# Nanobody Substitutions Against a DUF371 Protein

The target is a DUF371 domain-containing protein from Salarchaeum.

Target sequence: MEEVVHARGHENVSAEHASTFEVTTDDYLTPAGDCILAIDADRAPSDFSREFVDACQDTDSTITVVLETPDERVTITGSGHPDLAFENQRGHVGRTSTYVDDRTIMVDADAAAADLPRDFVTSLADGAPLTMALRVE

Starting nanobody, numbered sequentially: QVQLQESGGGLVQSGGSLRLSCAASRNIDTFYYMGWYRQAPGNQRELVASISIKGYTYYVDSVKGRFTISRDIAENTVYLQMNSLNPEDTAVYYCKGTEYSDGEFNDYWGKGTQVTVSS

The two are predicted to dock like this:
């Protein structure tokens, strides 16, 4: 089961947040948004198929996020959770914790924004496009 | 199973222009990224320009304002317009396409076309 989101970086990407990462449909980013990796996402969690959402609503599910720029590829692995609603219309948030709100796309993630390679972050800060591919097993 | 074929390279004087083309053996509307990379002798291959499936373009600093990437989906072709060329642009230029299928991102490379900029 797979879902794909296309977005792009922004000059204010810092990726300094220690417990989350985010991809947003917003068309702006201020320096305060230190979890945000990309803006202008073409889909929100609420756009994901029911079949994908159902598969994510299980703590035994493994959720894999691949973040792809033209030059680099990063993989983040985490878990599903029964409370993952996929109802938010703006943001996708991966969390290293087990906290769930309507933006949350995975829990127990093995990386947050601050853990991403700095060359990857620099490309996003330079405006590189980003593709986020989500897979649930 | 995807072939990419570059053309349009050659010898040009400093300040001149070239247009590179990359023809794909099938539809390019499934490629999440297509782009141009270059490699000068003794150097690593480096990104020059990229265009995403959504049409977002990205350029490395050394070519911003001089190079333009574009694509024609109907013709399955990606272009690189190179203006204001200087000798530092001399390299083999490669076309790359990136797809996502079967849970994997897959890269396809052309064989390259030589660009030589004389002073």
């Amino acid at each position: 089961m797979e879902e794909v989101v296309h977005a792009r970086g922004h000059e204010n990407v810092s990726a300094e947040h220690a417990s989350t990462f985010e991809v947003t449909t917003d068309d702006y980013l201020t320096p305060a948004g230190d979890c945000i990796l990309a803006i202008d996402a073409d889909r929100a969690p609420s756009d994901f198929s029911r079949e994908f959402v159902d598969a994510c609503q299980d703590t035994d599910s493994t959720i894999t996020v691949v973040l792809e720029t033209p030059d680099e590829r990063v993989t983040i692995t985490g878990s599903g959770h029964p409370d993952l609603a996929f109802e938010n219309q703006r943001g996708h948030v991966g969390r290293t914790s087990t906290y769930v709100d309507d933006r949350t796309i995975m829990v127990d993630a093995d990386a947050a924004a601050a853990d991403l390679p700095r060359d990857f972050v620099t490309s996003l800060a330079d405006g590189a496009p980003l593709t986020m591919a989500l897979r649930v097993e | 199973q995807v072939q990419l074929q570059e053309s349009g390279g050659g010898l040009v004087q400093s300040g001149g222009s070239l247009r590179l083309s990359c023809a794909a053996s099938r539809n390019i509307d499934t490629f999440y990224y297509m782009g141009w990379y270059r490699q000068a002798p003794g150097n690593q291959r480096e990104l020059v320009a990229s265009i995403s499936i959504k049409g977002y373009t990205y350029y490395v600093d050394s070519v911003k304002g001089r190079f333009t990437i574009s694509r024609d989906i109907a013709e399955n072709t990606v272009y690189l317009q190179m203006n204001s060329l200087n000798p530092e642009d001399t390299a083999v230029y490669y076309c790359k396409g990136t797809e996502y299928s079967d849970g994997e991102f897959n890269d396809y490379w052309g064989k390259g076309t030589q660009v030589t900029v004389s002073s």

All structures and binding effects here are computational predictions, not measurements.

## Mutant 1

With Asp107 to Tyr in CDR3, does the binder become less sticky?

Prediction: No, stickier. Asp107 forms a salt bridge with target Arg73 but sits near the like-charged Glu68. Tyrosine hydrogen-bonds to both and packs against Glu68, plausibly trading repulsion for contact. This mutant becomes the parent, the design to beat.

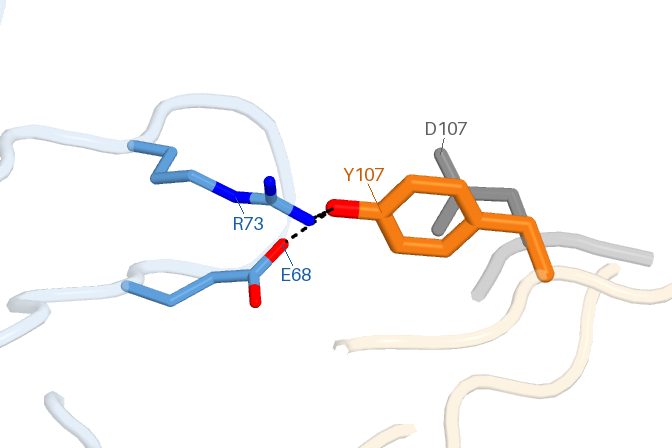
Asp107 to Tyr, with the old side chain gray, the new one orange, and target Glu68 and Arg73 blue. Only one of the repeated predictions is pictured each time, with dashes for its possible hydrogen bonds; the discussion ignores those that don't recur across predictions.

## Mutant 2

Does Tyr56 to His in CDR2 make a weaker binder?

Prediction: Yes, weaker. Both rings rest against target Arg8, so the contacts do not explain the decline. The parent stays.

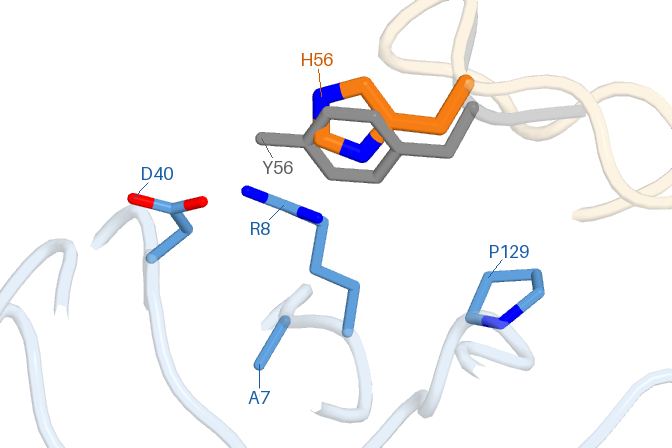
Tyr56 to His near target Arg8.

## Mutant 3

Tyr100 to Arg in CDR3: keep or toss?

Prediction: Toss; modelled binding worsens greatly. Tyrosine lies against target Glu2, Val4 and Ala133, whereas arginine only grazes Asp71. The binder shifts, and its Gly103 loses backbone hydrogen bonds to target Glu2 and Arg135. The ring probably anchors this loop.

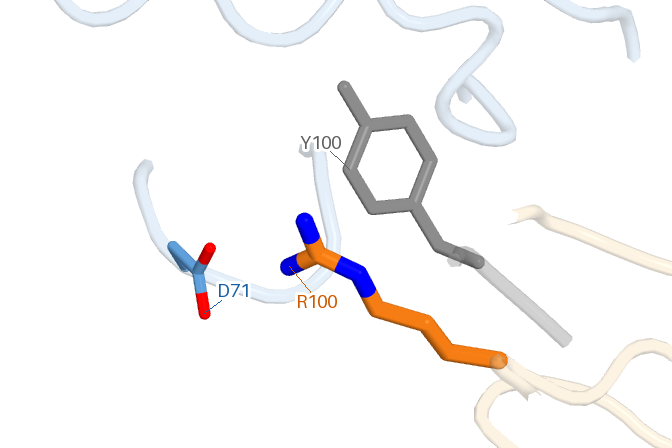
Tyr100 to Arg near target Asp71, with the old binder overlaid on the new pose.

## Mutant 4

How does Tyr33 to Trp in CDR1 alter the interaction?

Prediction: It is sharply diminished. Tryptophan still meets target Glu68, Thr69, Pro70 and Thr131, but loses Pro129 and tyrosine's hydrogen bonds to Thr131 and the nearby backbone. The larger ring may fit poorly here. The parent stays.

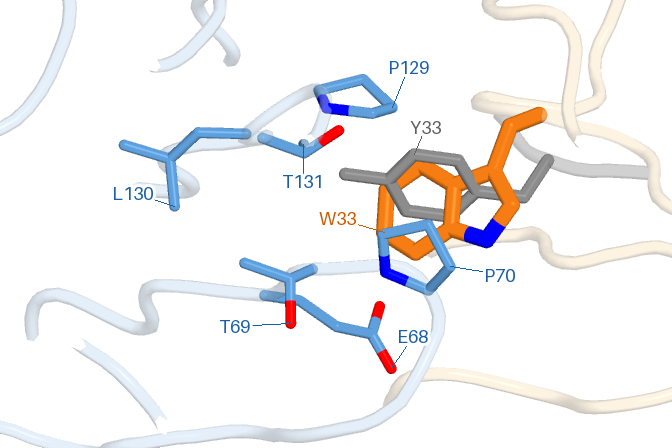
Tyr33 to Trp amid target Glu68, Pro70, Pro129 and Thr131.

## Mutant 5

With Tyr107 to Thr, does the binder become less sticky?

Prediction: Yes, less sticky. Threonine makes no lasting target contact and seems too short to reach Glu68 and Arg73 as tyrosine does. Tyr107 stays.

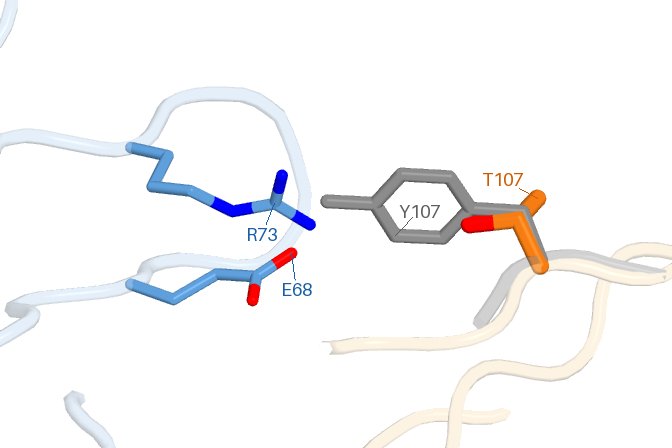
Tyr107 to Thr near target Glu68 and Arg73.

## Mutant 6

Does Tyr56 to Trp make a weaker binder?

Prediction: Not weaker; stronger, in fact. Tyrosine leans on target Arg8, while tryptophan also covers His6, Ala7 and Asp40. Its broader face may account for the gain. This becomes the parent.

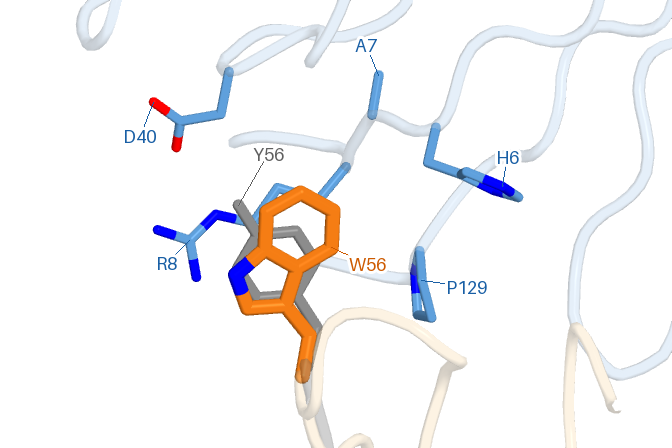
Tyr56 to Trp beside target His6, Ala7, Arg8 and Asp40.

## Mutant 7

Trp56 to Val: keep or toss?

Prediction: Toss; modelled binding worsens. Valine touches target Arg8 and Pro129 but gives up His6, Ala7 and Asp40. A small branched group appears to be a poor replacement for a broad ring.

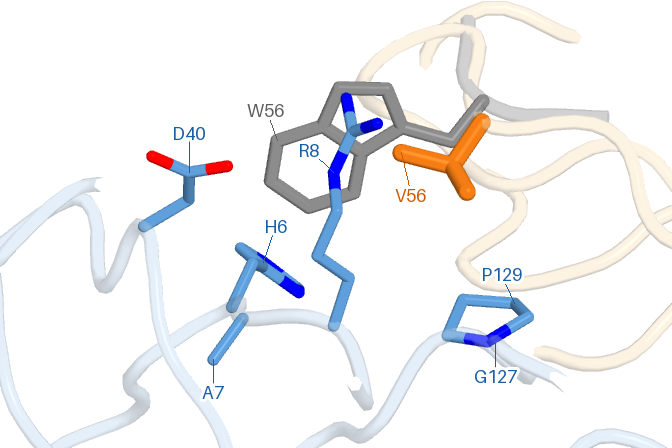
Trp56 to Val near target His6, Arg8 and Pro129.

## Mutant 8

How does Asp102 to Glu in CDR3 alter the interaction?

Prediction: It is essentially unaltered. Aspartate only brushes target Glu2 and Arg135, and glutamate only Glu2, suggesting a peripheral position. The parent stays.

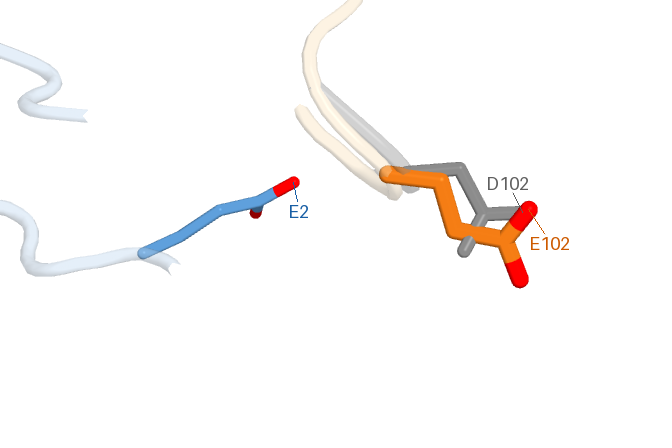
Asp102 to Glu near target Glu2.

## Mutant 9

With Ser50 to Trp in CDR2, does the binder become less sticky?

Prediction: Yes, much less sticky. Both residues contact target Pro70, and the mutant even gains hydrogen bonds elsewhere. The contacts leave the drop unexplained, though crowding is possible. Ser50 stays.

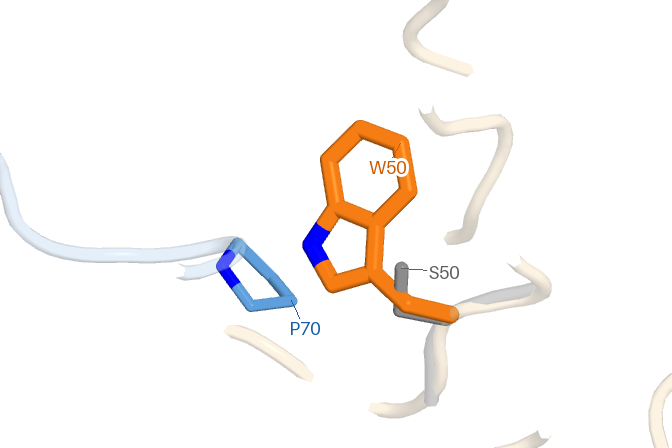
Ser50 to Trp beside target Pro70.

## Mutant 10

Does Tyr107 to Gln make a weaker binder?

Prediction: Yes, weaker. Glutamine hardly reaches target Glu68 and Arg73, losing tyrosine's hydrogen bonds and packing. Polarity alone seems insufficient; a rigid ring may hold the polar group in place. Tyr107 stays.

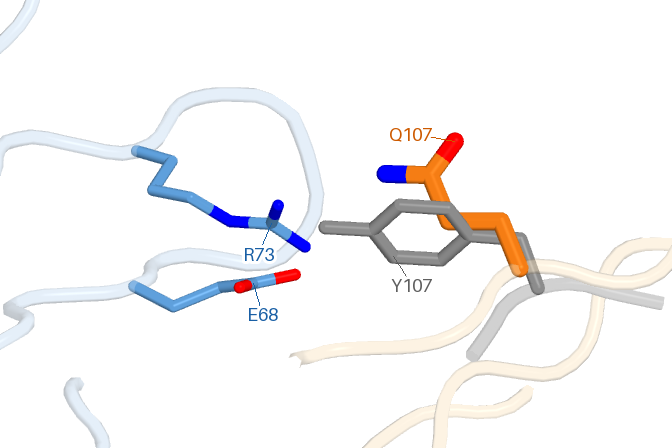
Tyr107 to Gln near target Glu68 and Arg73.

## Mutant 11

Asp29 to Phe, Tyr32 to Glu and Tyr33 to Phe in CDR1, plus Ser50 to Ala: keep or toss?

Prediction: Keep; modelled binding improves. Position 29 has no lasting target contact either way. Glu32 gives up tyrosine's packing on target Val4 and His6 but hydrogen-bonds to His6 and Thr131. Phe33 loses the hydroxyl's hydrogen bonds yet retains the ring's packing and adds target Leu130. Ala50, like serine, touches target Pro70.

Elsewhere, binder Tyr100 and the Phe105 backbone gain hydrogen bonds to target Glu2 and Arg73, respectively. No single substitution can be credited, and all four enter the parent.

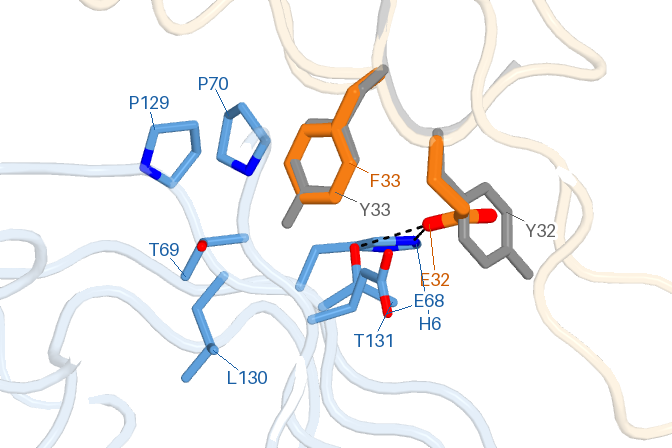
Tyr33 to Phe and Tyr32 to Glu near target His6, Pro70, Leu130 and Thr131.

## Mutant 12

How do Phe33 to Tyr, Ala50 to Val, Tyr58 to Asn and Tyr100 to Thr together alter the interaction?

Prediction: It is greatly diminished. Tyr33 regains its hydrogen bonds, and Val50 still meets target Pro70. In CDR2, however, Asn58 only skims the target's Asp126 to Pro129 stretch, where tyrosine packs and hydrogen-bonds. Thr100 keeps a hydrogen bond to target Glu2 but loses the ring's packing. Removing these rings is a plausible cause, though neither change is isolated. The parent stays.

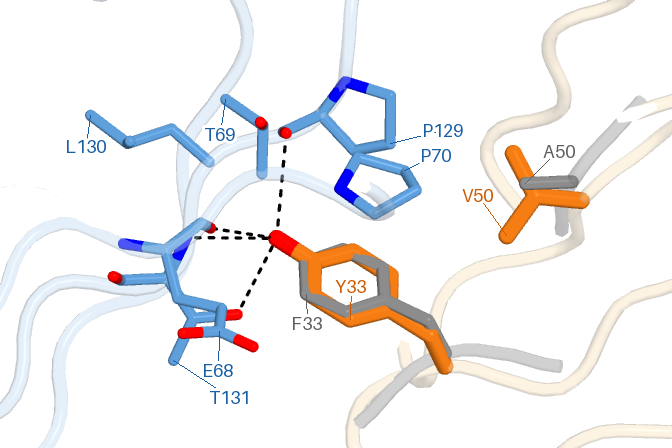
Phe33 to Tyr and Ala50 to Val near target Pro70, Pro129 and Thr131.

## Mutant 13

With Trp56 to Tyr, does the binder become less sticky?

Prediction: No, about equally sticky. Tyrosine retains target Arg8 but loses His6, Ala7, Asp40 and Pro129, so the contacts do not explain the tie. Tryptophan's earlier advantage may depend on the surrounding sequence. Trp56 stays.

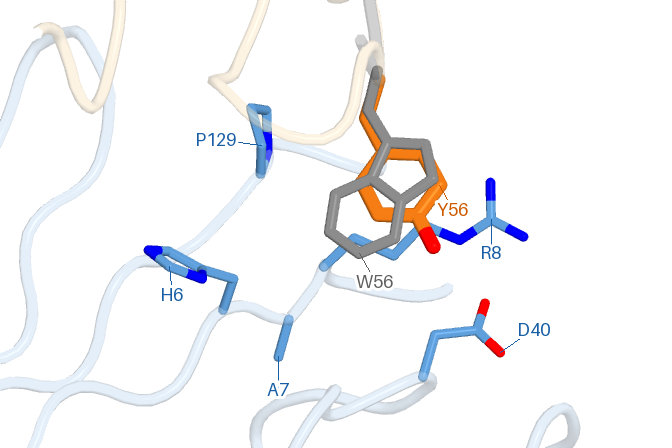
Trp56 to Tyr near target His6, Arg8 and Pro129.

## Mutant 14

Does Glu32 to Asp make a weaker binder?

Prediction: Not weaker, just roughly equivalent. The shorter acid loses packing against target Thr131 but preserves the hydrogen bonds to His6 and Thr131, which may be what matters here. Glu32 stays.

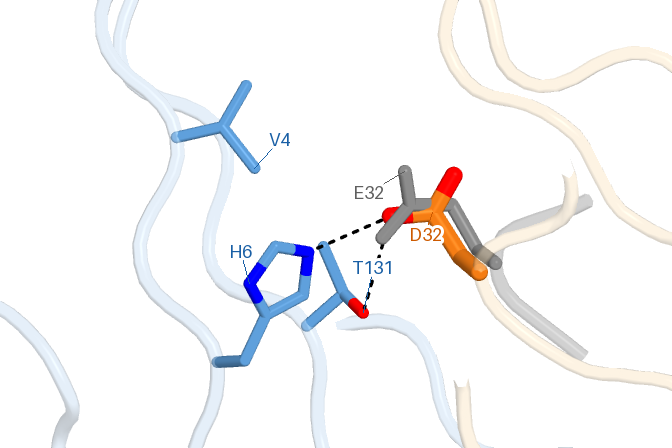
Glu32 to Asp beside target His6 and Thr131.

## Mutant 15

Ser52 to Asn in CDR2: keep or toss?

Prediction: Either; modelled binding hardly changes. Both small polar residues rest against target Pro129, and asparagine adds no new partner. Ser52 stays.

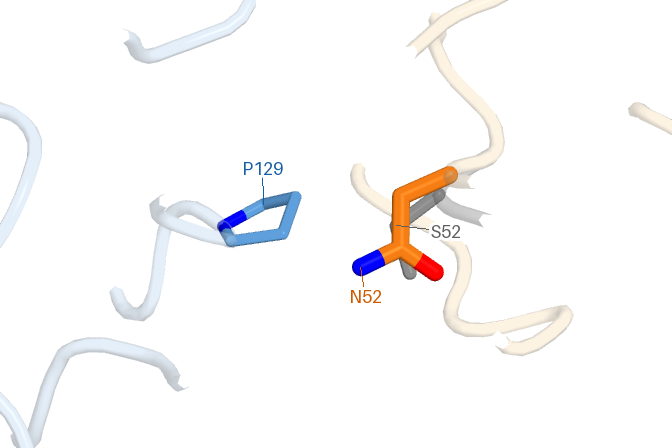
Ser52 to Asn beside target Pro129.

## Mutant 16

How do Phe33 to Met, Tyr58 to Ser, Phe105 to Val and Tyr107 to Phe together alter the interaction?

Prediction: It is severely diminished. Met33 retains only target Pro70 and Pro129. Ser58 loses the hydrogen bond to target Asp126 and most contact with that stretch. In CDR3, Val105 merely grazes target Glu68 and Arg73, whereas phenylalanine also covers Val66, Thr131 and Ala133. Phe107 packs against target Arg73 but lacks tyrosine's hydrogen-bonding hydroxyl. The widespread loss of aromatic packing probably matters, but individual effects cannot be separated. The parent stays.

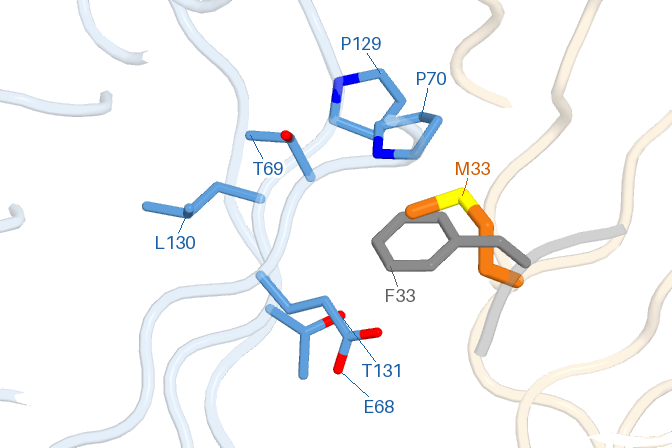
Phe33 to Met amid target Glu68, Pro70, Pro129 and Thr131.

## Mutant 17

With Ser52 to Asp, does the binder become less sticky?

Prediction: No, about equally sticky. Aspartate touches target Pro129 just as serine does, and its charge finds no partner. The position seems tolerant of small polar residues. Ser52 stays.

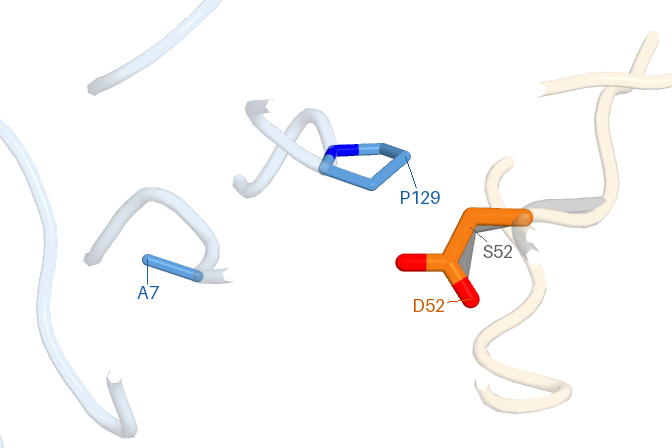
Ser52 to Asp near target Ala7 and Pro129.

## The resulting design

Mutant 11 is the best overall, with a confidently modelled interface and much better predicted binding than the starting nanobody. It carries Asp29 to Phe, Tyr32 to Glu, Tyr33 to Phe, Ser50 to Ala, Tyr56 to Trp and Asp107 to Tyr.

Final sequence: QVQLQESGGGLVQSGGSLRLSCAASRNIFTFEFMGWYRQAPGNQRELVAAISIKGWTYYVDSVKGRFTISRDIAENTVYLQMNSLNPEDTAVYYCKGTEYSDGEFNYYWGKGTQVTVSS

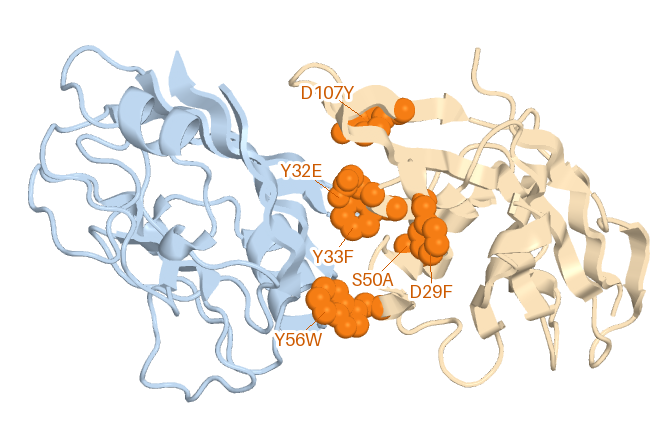
The final complex, with the target pale blue, the binder pale orange, and side chains that differ from the start as orange spheres.

## What this target wants from a binder

The predictions favor aromatic side chains spread across the target's strands and adjoining loops. Single substitutions support tyrosine at binder position 107, bridging target Glu68 and Arg73; tyrosine at 100, over Glu2, Val4 and Ala133; and tryptophan or tyrosine at 56, against Arg8. Position 33 suits phenylalanine or tyrosine, between target Pro70 and Pro129. Binder Tyr58 and Phe105 also pack extensively, although they are replaced only in combination with other changes.

Around these rings, the models favor a small residue at binder position 50 and accept either acid at 32, facing target His6 and Thr131. Positions 52 and 102 tolerate the modest polar swaps tried. They disfavor tryptophan at 33 or 50, histidine or valine at 56, arginine at 100, aspartate, threonine or glutamine at 107, and removing several interface rings at once.